Reading nanobody substitutions against a ThiF family adenylyltransferase

How does a small protein grip a surface where charged, polar and greasy groups lie side by side? Covering a hydrophobic group is usually rewarding, but any polar group covered with it needs a new partner to replace water. That is the problem at this site on the ThiF family adenylyltransferase from Chloracidobacterium sp., where helices, strands and loops meet. The binder is a 117-residue nanobody. Every structure and every judgement of binding here comes from computation, with nothing measured in a laboratory.

Target sequence, possibly one domain of the protein: MDIDLSFSQAAVVMPVEYNFLRFIVVGAGGTGSFVVPALARLIFELKQQQNKSAEMLIVDPDVVDSGNIPRSNFCFAEVGRYKAQTLAERTSMAWGIETSFSCESLDSEKHFKNSNSDYRSLSIIVGCVDNYRARREMHRALDEFRSYGDASRAWWIDGGNGKTSGQVLLGSTTKRLKPEQYFTGTSICRALPAPSLSAPRSS

Starting nanobody: QVQLQESGGGLVQAGGSLRLSCAASGSISSIYSMGWYRQAPGKQRELVAVIAGGTPIYADSVKGRFTISRDNAKNTVYLQMDSLRPEDTAVYYCNASVEGGYNTVYWGQGTQVTVSS

Residues are numbered sequentially along each chain, without an antibody numbering scheme. Every substitution is in the binder, and each variant is made from and compared with the running best, initially the starting nanobody.

1. Q: What happens with S33D, in CDR1? A: The variant is far inferior by the score. Binder S33 hydrogen bonds to target Q85, on a helix, whereas with aspartate the complex cannot be placed reliably. A serine hydroxyl can donate or accept a hydrogen bond. A carboxylate only accepts and is costly to take out of water, which may explain the loss.

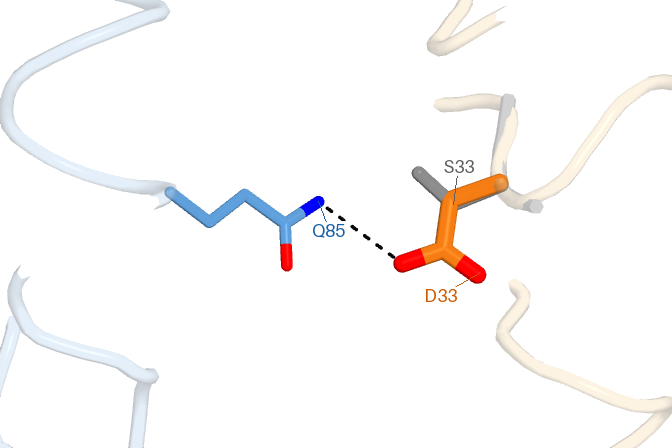
Binder S33D beside target Q85, with the old side chain in gray, the new one in orange and target residues in blue. In every panel, a dashed line is a polar contact in that particular model; the description keeps to bonds found in a majority of the models.

2. Q: How does Y106R, in CDR3, fare? A: It is expected to be a weaker binder. Binder Y106 has no consistent contact with the target, while the arginine forms a salt bridge with target E98. The added contact does not explain the decline. Exposed salt bridges often contribute little, and the tyrosine may have a role within the nanobody itself.

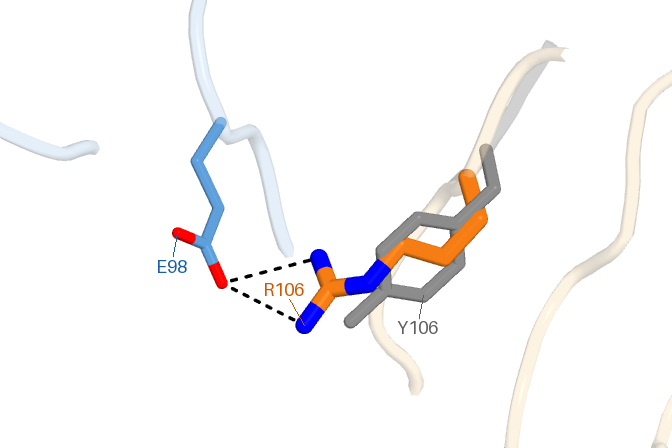
Binder Y106R shown with target E98.

3. Q: What about a small polar residue there, Y106S? A: The modelled interface deteriorates sharply. Although the tyrosine has no lasting target contact to lose, the serine variant finds no dependable binding position. Taken with Y106R, this suggests that the ring helps support CDR3 and that a long side chain replaces it less badly than a short one.

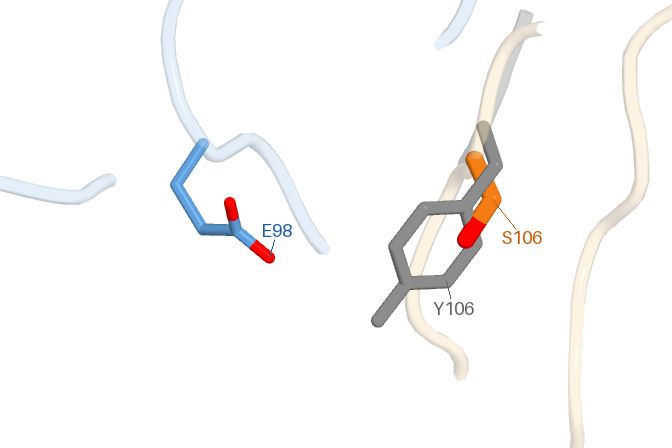
Binder Y106S shown with target E98.

4. Q: What does T104P do in CDR3? A: It is predicted to be severely damaging. Binder T104 rests against target E98 and hydrogen bonds to target S100, on a strand. With proline, the docking becomes uncertain. Proline has no hydroxyl and restricts the backbone, and either could upset a segment running alongside the target strand.

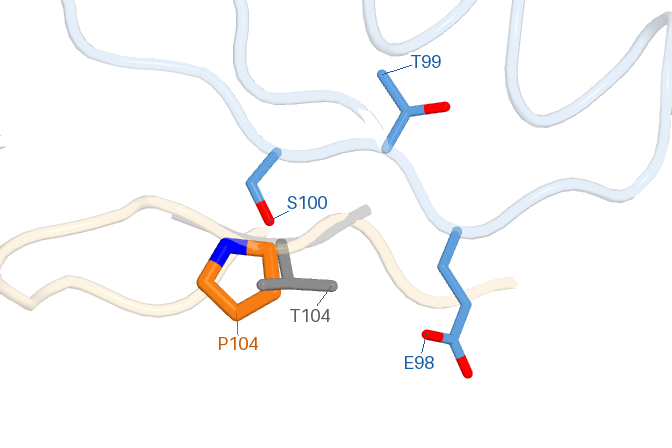
Binder T104P beside target E98, T99 and S100.

5. Q: And T104S, which keeps the hydroxyl? A: This variant is inferior by the score. The serine retains the hydrogen bond to target S100 but gives up the packing against target E98. The hydroxyl therefore seems to do only part of the job, with threonine's methyl group adding contact and perhaps favoring an extended backbone.

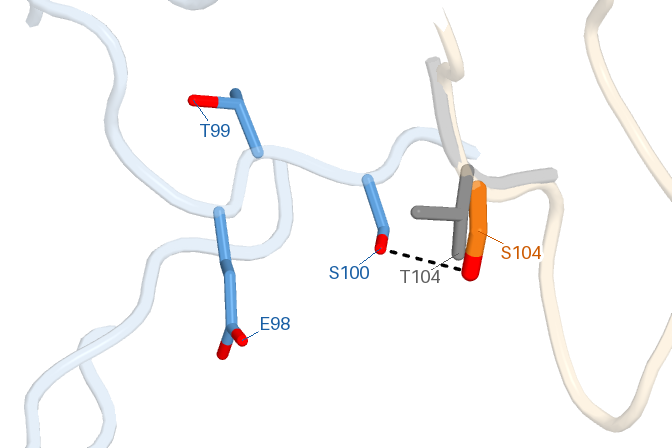
Binder T104S with target E98, T99 and S100.

6. Q: How does the binder respond to Y102E, in CDR3? A: It is expected to be a much weaker binder. Binder Y102 lies against target R22, L57 and H111, and hydrogen bonds to R22 and to the backbone of target K110 and H111. The glutamate variant yields no trustworthy complex. An acid might seem suited to these basic neighbors, but it probably cannot replace the broad ring against L57 and H111.

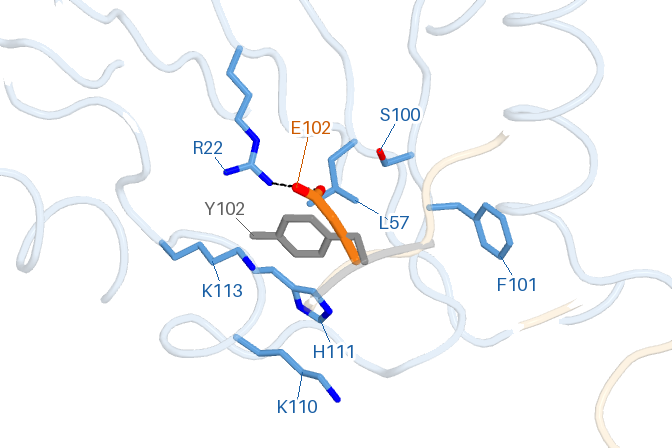
Binder Y102E among target R22, L57, S100, F101, K110, H111 and K113.

7. Q: What follows from V105W, also in CDR3? A: The modelled interface deteriorates greatly. Binder V105 nestles among target A88, E89, S92 and F101, and its backbone hydrogen bonds to that of target T99. With tryptophan, no convincing arrangement emerges. The space between helix and strand likely suits valine and cannot hold an indole without prying the backbones apart.

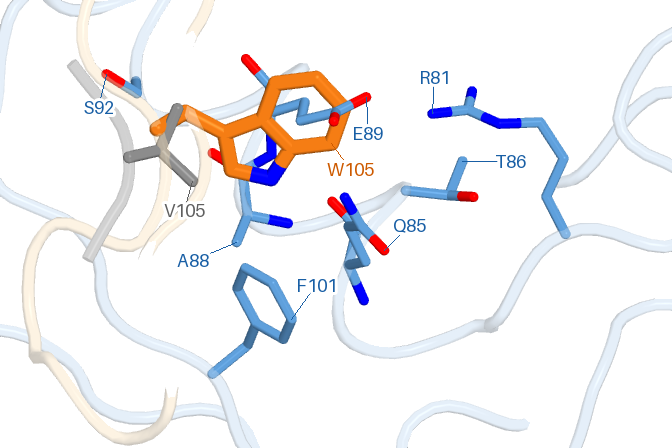
Binder V105W, laid onto the earlier design's pose, with target R81, Q85, T86, A88, E89, S92 and F101.

8. Q: How does T104L compare? A: It is far inferior by the score. Threonine's contacts with target E98 and S100 give way to an unresolved binding mode. Leucine is bulkier and cannot hydrogen bond through its side chain. Since serine costs less than either proline or leucine, this position appears to want a hydroxyl, preferably on a branched side chain.

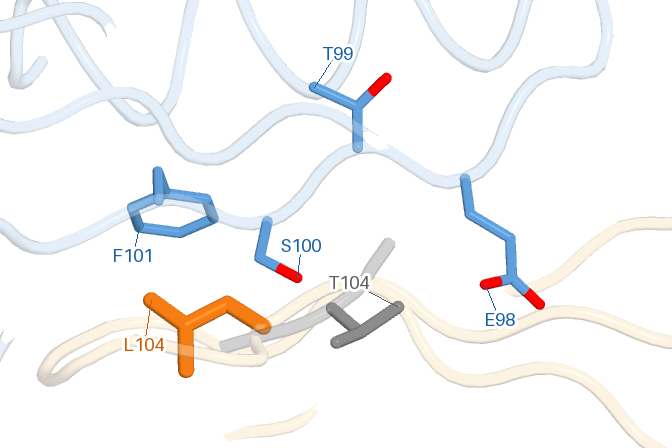
Binder T104L near target E98, T99, S100 and F101.

9. Q: What is the effect of Y32F, in CDR1? A: It is predicted to be advantageous, and this variant becomes the running best. Binder Y32 leans on target Q85 and F101. Phenylalanine keeps both contacts and also reaches target Y82 and C103. Removing the hydroxyl plausibly lets the ring settle further into this largely nonpolar patch without burying an unpartnered polar group.

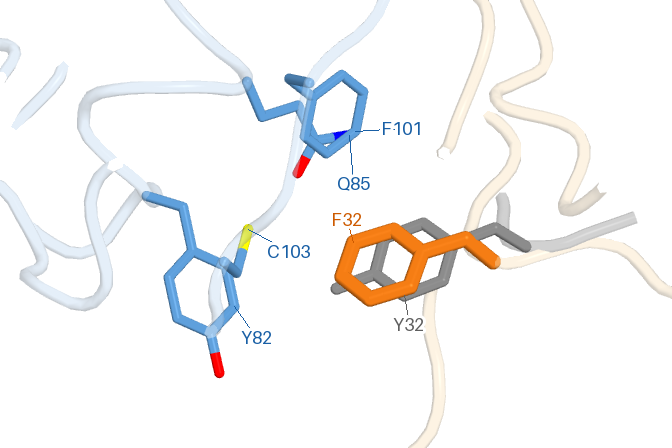
Binder Y32F among target Y82, Q85, F101 and C103.

10. Q: What does S33D do when combined with Y32F? A: It is predicted to be highly damaging. Binder S33 still hydrogen bonds to target Q85 in the running best, and aspartate again leaves the complex ill defined. The same result on both backgrounds suggests that the trouble lies with the aspartate itself, whichever ring sits next door.

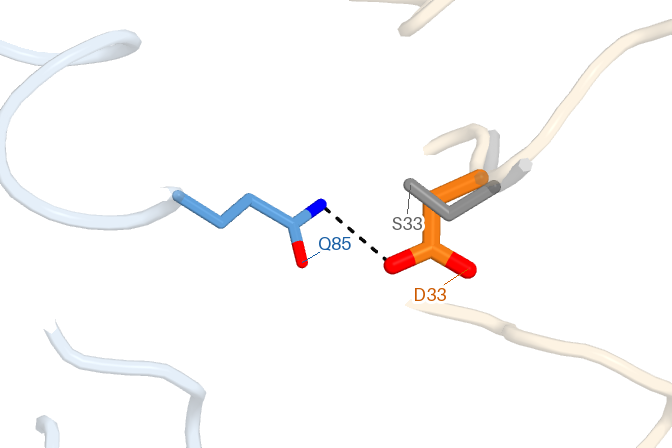
Binder S33D shown with target Q85.

11. Q: How does N95S, at the start of CDR3, turn out? A: The variant is expected to be a far weaker binder. Binder N95 hydrogen bonds to target E89, on the helix. Serine holds no steady contact, and the nanobody shifts on the target. The shorter side chain probably cannot reach the carboxylate, removing a bond that helps set the binder's orientation.

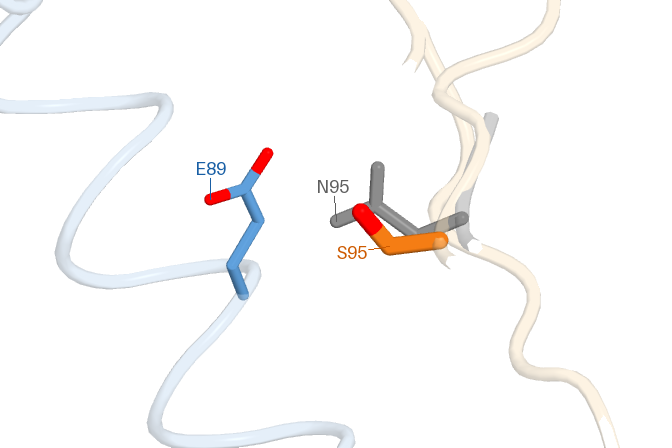
Binder N95S shown with target E89.

12. Q: What comes of N103G, in CDR3? A: The modelled interface deteriorates badly. Binder N103 lies against target F101, and the two backbones hydrogen bond. The glycine variant cannot be docked with confidence. Glycine could in principle make the same backbone bond, so the likely costs are lost side-chain packing and a more flexible loop.

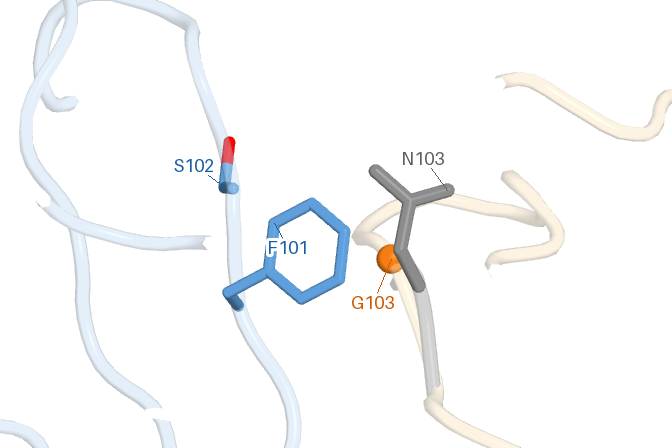
Binder N103G beside target F101 and S102.

13. Q: What does G101E bring to CDR3? A: It is far inferior by the score. Binder G101 only grazes target K110 and K113, and with glutamate the prediction settles on no reliable complex. Nearby lysines might be expected to welcome an acid, so these contacts do not explain the result. One possibility is that the carboxylate faces target backbone carbonyls, which would repel it.

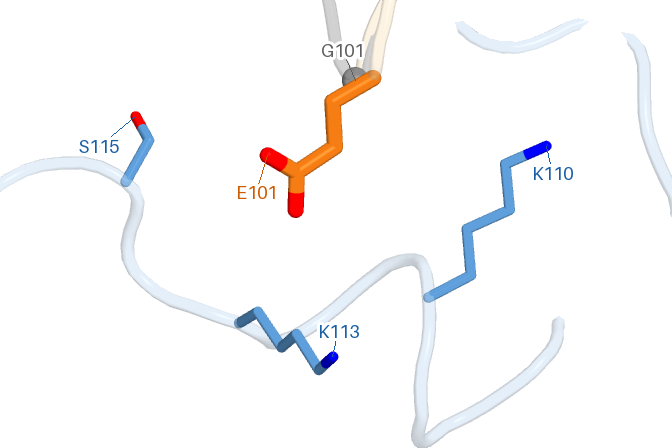
Binder G101E near target K110, K113 and S115.

14. Q: How does S97W, in CDR3, perform? A: It is predicted to be very damaging. Binder S97 sits against target F101, while the tryptophan variant has no well-defined placement. Two aromatic rings can pack well, but binder F32, N103 and V105 already surround F101, so there is probably too little room.

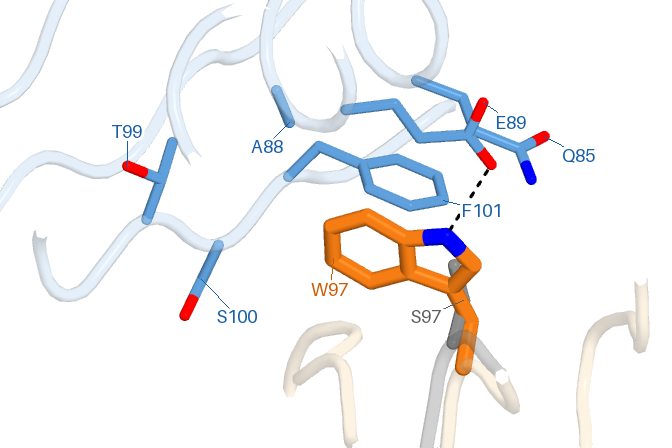
Binder S97W with target Q85, A88, E89, T99, S100 and F101.

15. Q: What is the result of N103P? A: The variant is expected to be a much weaker binder. Asparagine's backbone bonding and packing with target F101 are replaced by an uncertain docking. Proline lacks a backbone NH and bends the chain, so it probably disrupts the pairing with the target strand.

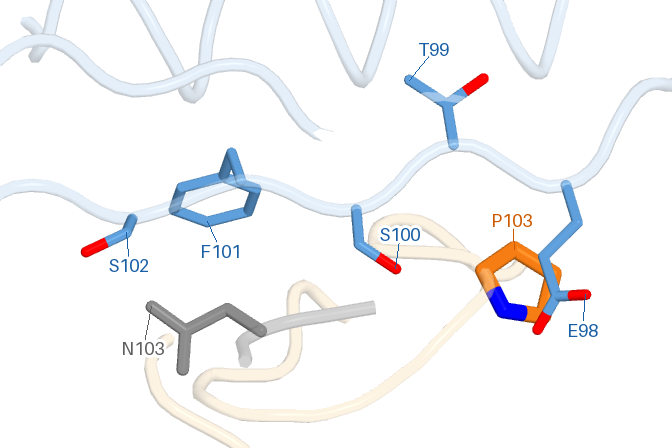
Binder N103P, laid onto the earlier design's pose, with target E98, T99, S100, F101 and S102.

16. Q: What happens with G101R? A: The modelled interface improves, and G101R joins Y32F in the running best. Where glycine only brushes the target, arginine hydrogen bonds to the backbone of target E109, K110 and K113 and lies along K113. These residues close a helix and begin a loop, where carbonyls are often free to accept bonds. That would suit arginine's donors and disfavor glutamate, despite the neighboring lysines.

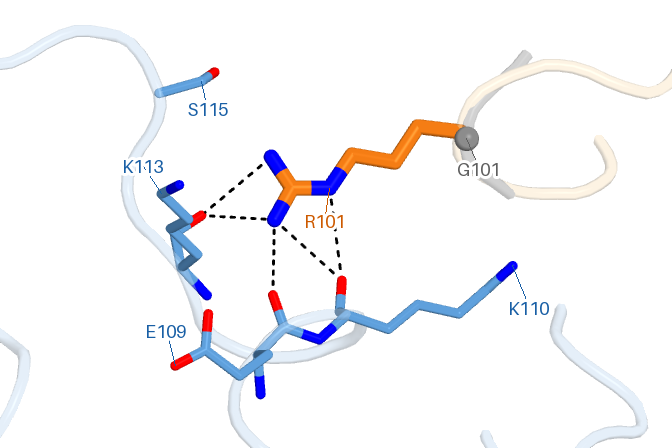
Binder G101R among target E109, K110, K113 and S115.

17. Q: Where does N103K leave the design? A: It is predicted to be tolerated, with essentially no change, and is not carried forward. Lysine keeps both the backbone hydrogen bonding and the packing with target F101, although binder F32 loses touch with target C103. Alongside glycine and proline, this suggests that the position needs an ordinary backbone and some side chain, with the amide dispensable.

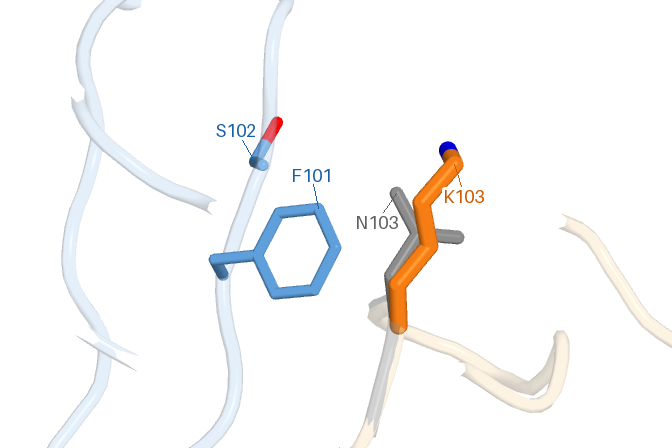
Binder N103K beside target F101 and S102.

18. Q: How does V105Y fare? A: It is far inferior by the score. Valine fits against target A88, E89, S92 and F101 while pairing with the backbone of target T99, but tyrosine produces no credible complex. As with tryptophan, the ring is probably too large for this recess.

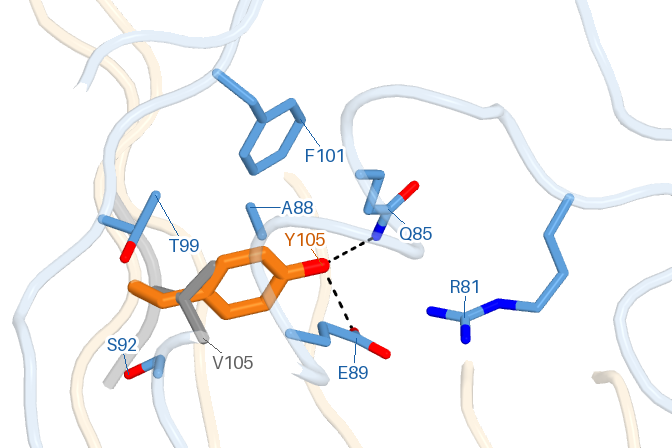
Binder V105Y with target R81, Q85, A88, E89, S92, T99 and F101.

The overall best design carries Y32F and G101R. It is far superior to the starting nanobody by the score, though its predicted interface is only moderately confident.

Final nanobody: QVQLQESGGGLVQAGGSLRLSCAASGSISSIFSMGWYRQAPGKQRELVAVIAGGTPIYADSVKGRFTISRDNAKNTVYLQMDSLRPEDTAVYYCNASVEGRYNTVYWGQGTQVTVSS

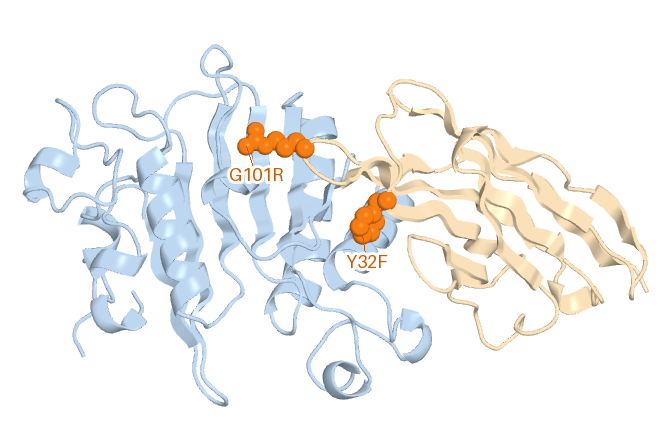
The whole final complex, with the target in pale blue, the binder in pale orange and the side chains that differ from the start as orange spheres.

What does this target want from a binder? The predictions favor a CDR3 that pairs its backbone with target T99 and F101. Along it, they favor asparagine or lysine at binder position 103, threonine at 104 and compact valine at 105, with a small residue at 97. They also favor tyrosine at binder 102, against target L57 and H111, and at 106, possibly for loop support.

On the target helix, the models prefer neutral hydrogen-bonding partners: binder S33 for Q85 and binder N95 for E89. Binder framework residues Y37, R45 and W107 also contact this region, but their importance is untested. The predicted gains come from a plain aromatic ring at binder 32, against target Y82, Q85, F101 and C103, and from arginine at binder 101, reaching the backbone of target E109, K110 and K113.

The predictions disfavor acids at binder positions 33, 101 and 102, large rings at 97 and 105, proline at 103 or 104, glycine at 103, leucine at 104, serine at 95, 104 or 106, and arginine at 106. In these models, fit and backbone hydrogen bonding are better guides than matching opposite charges.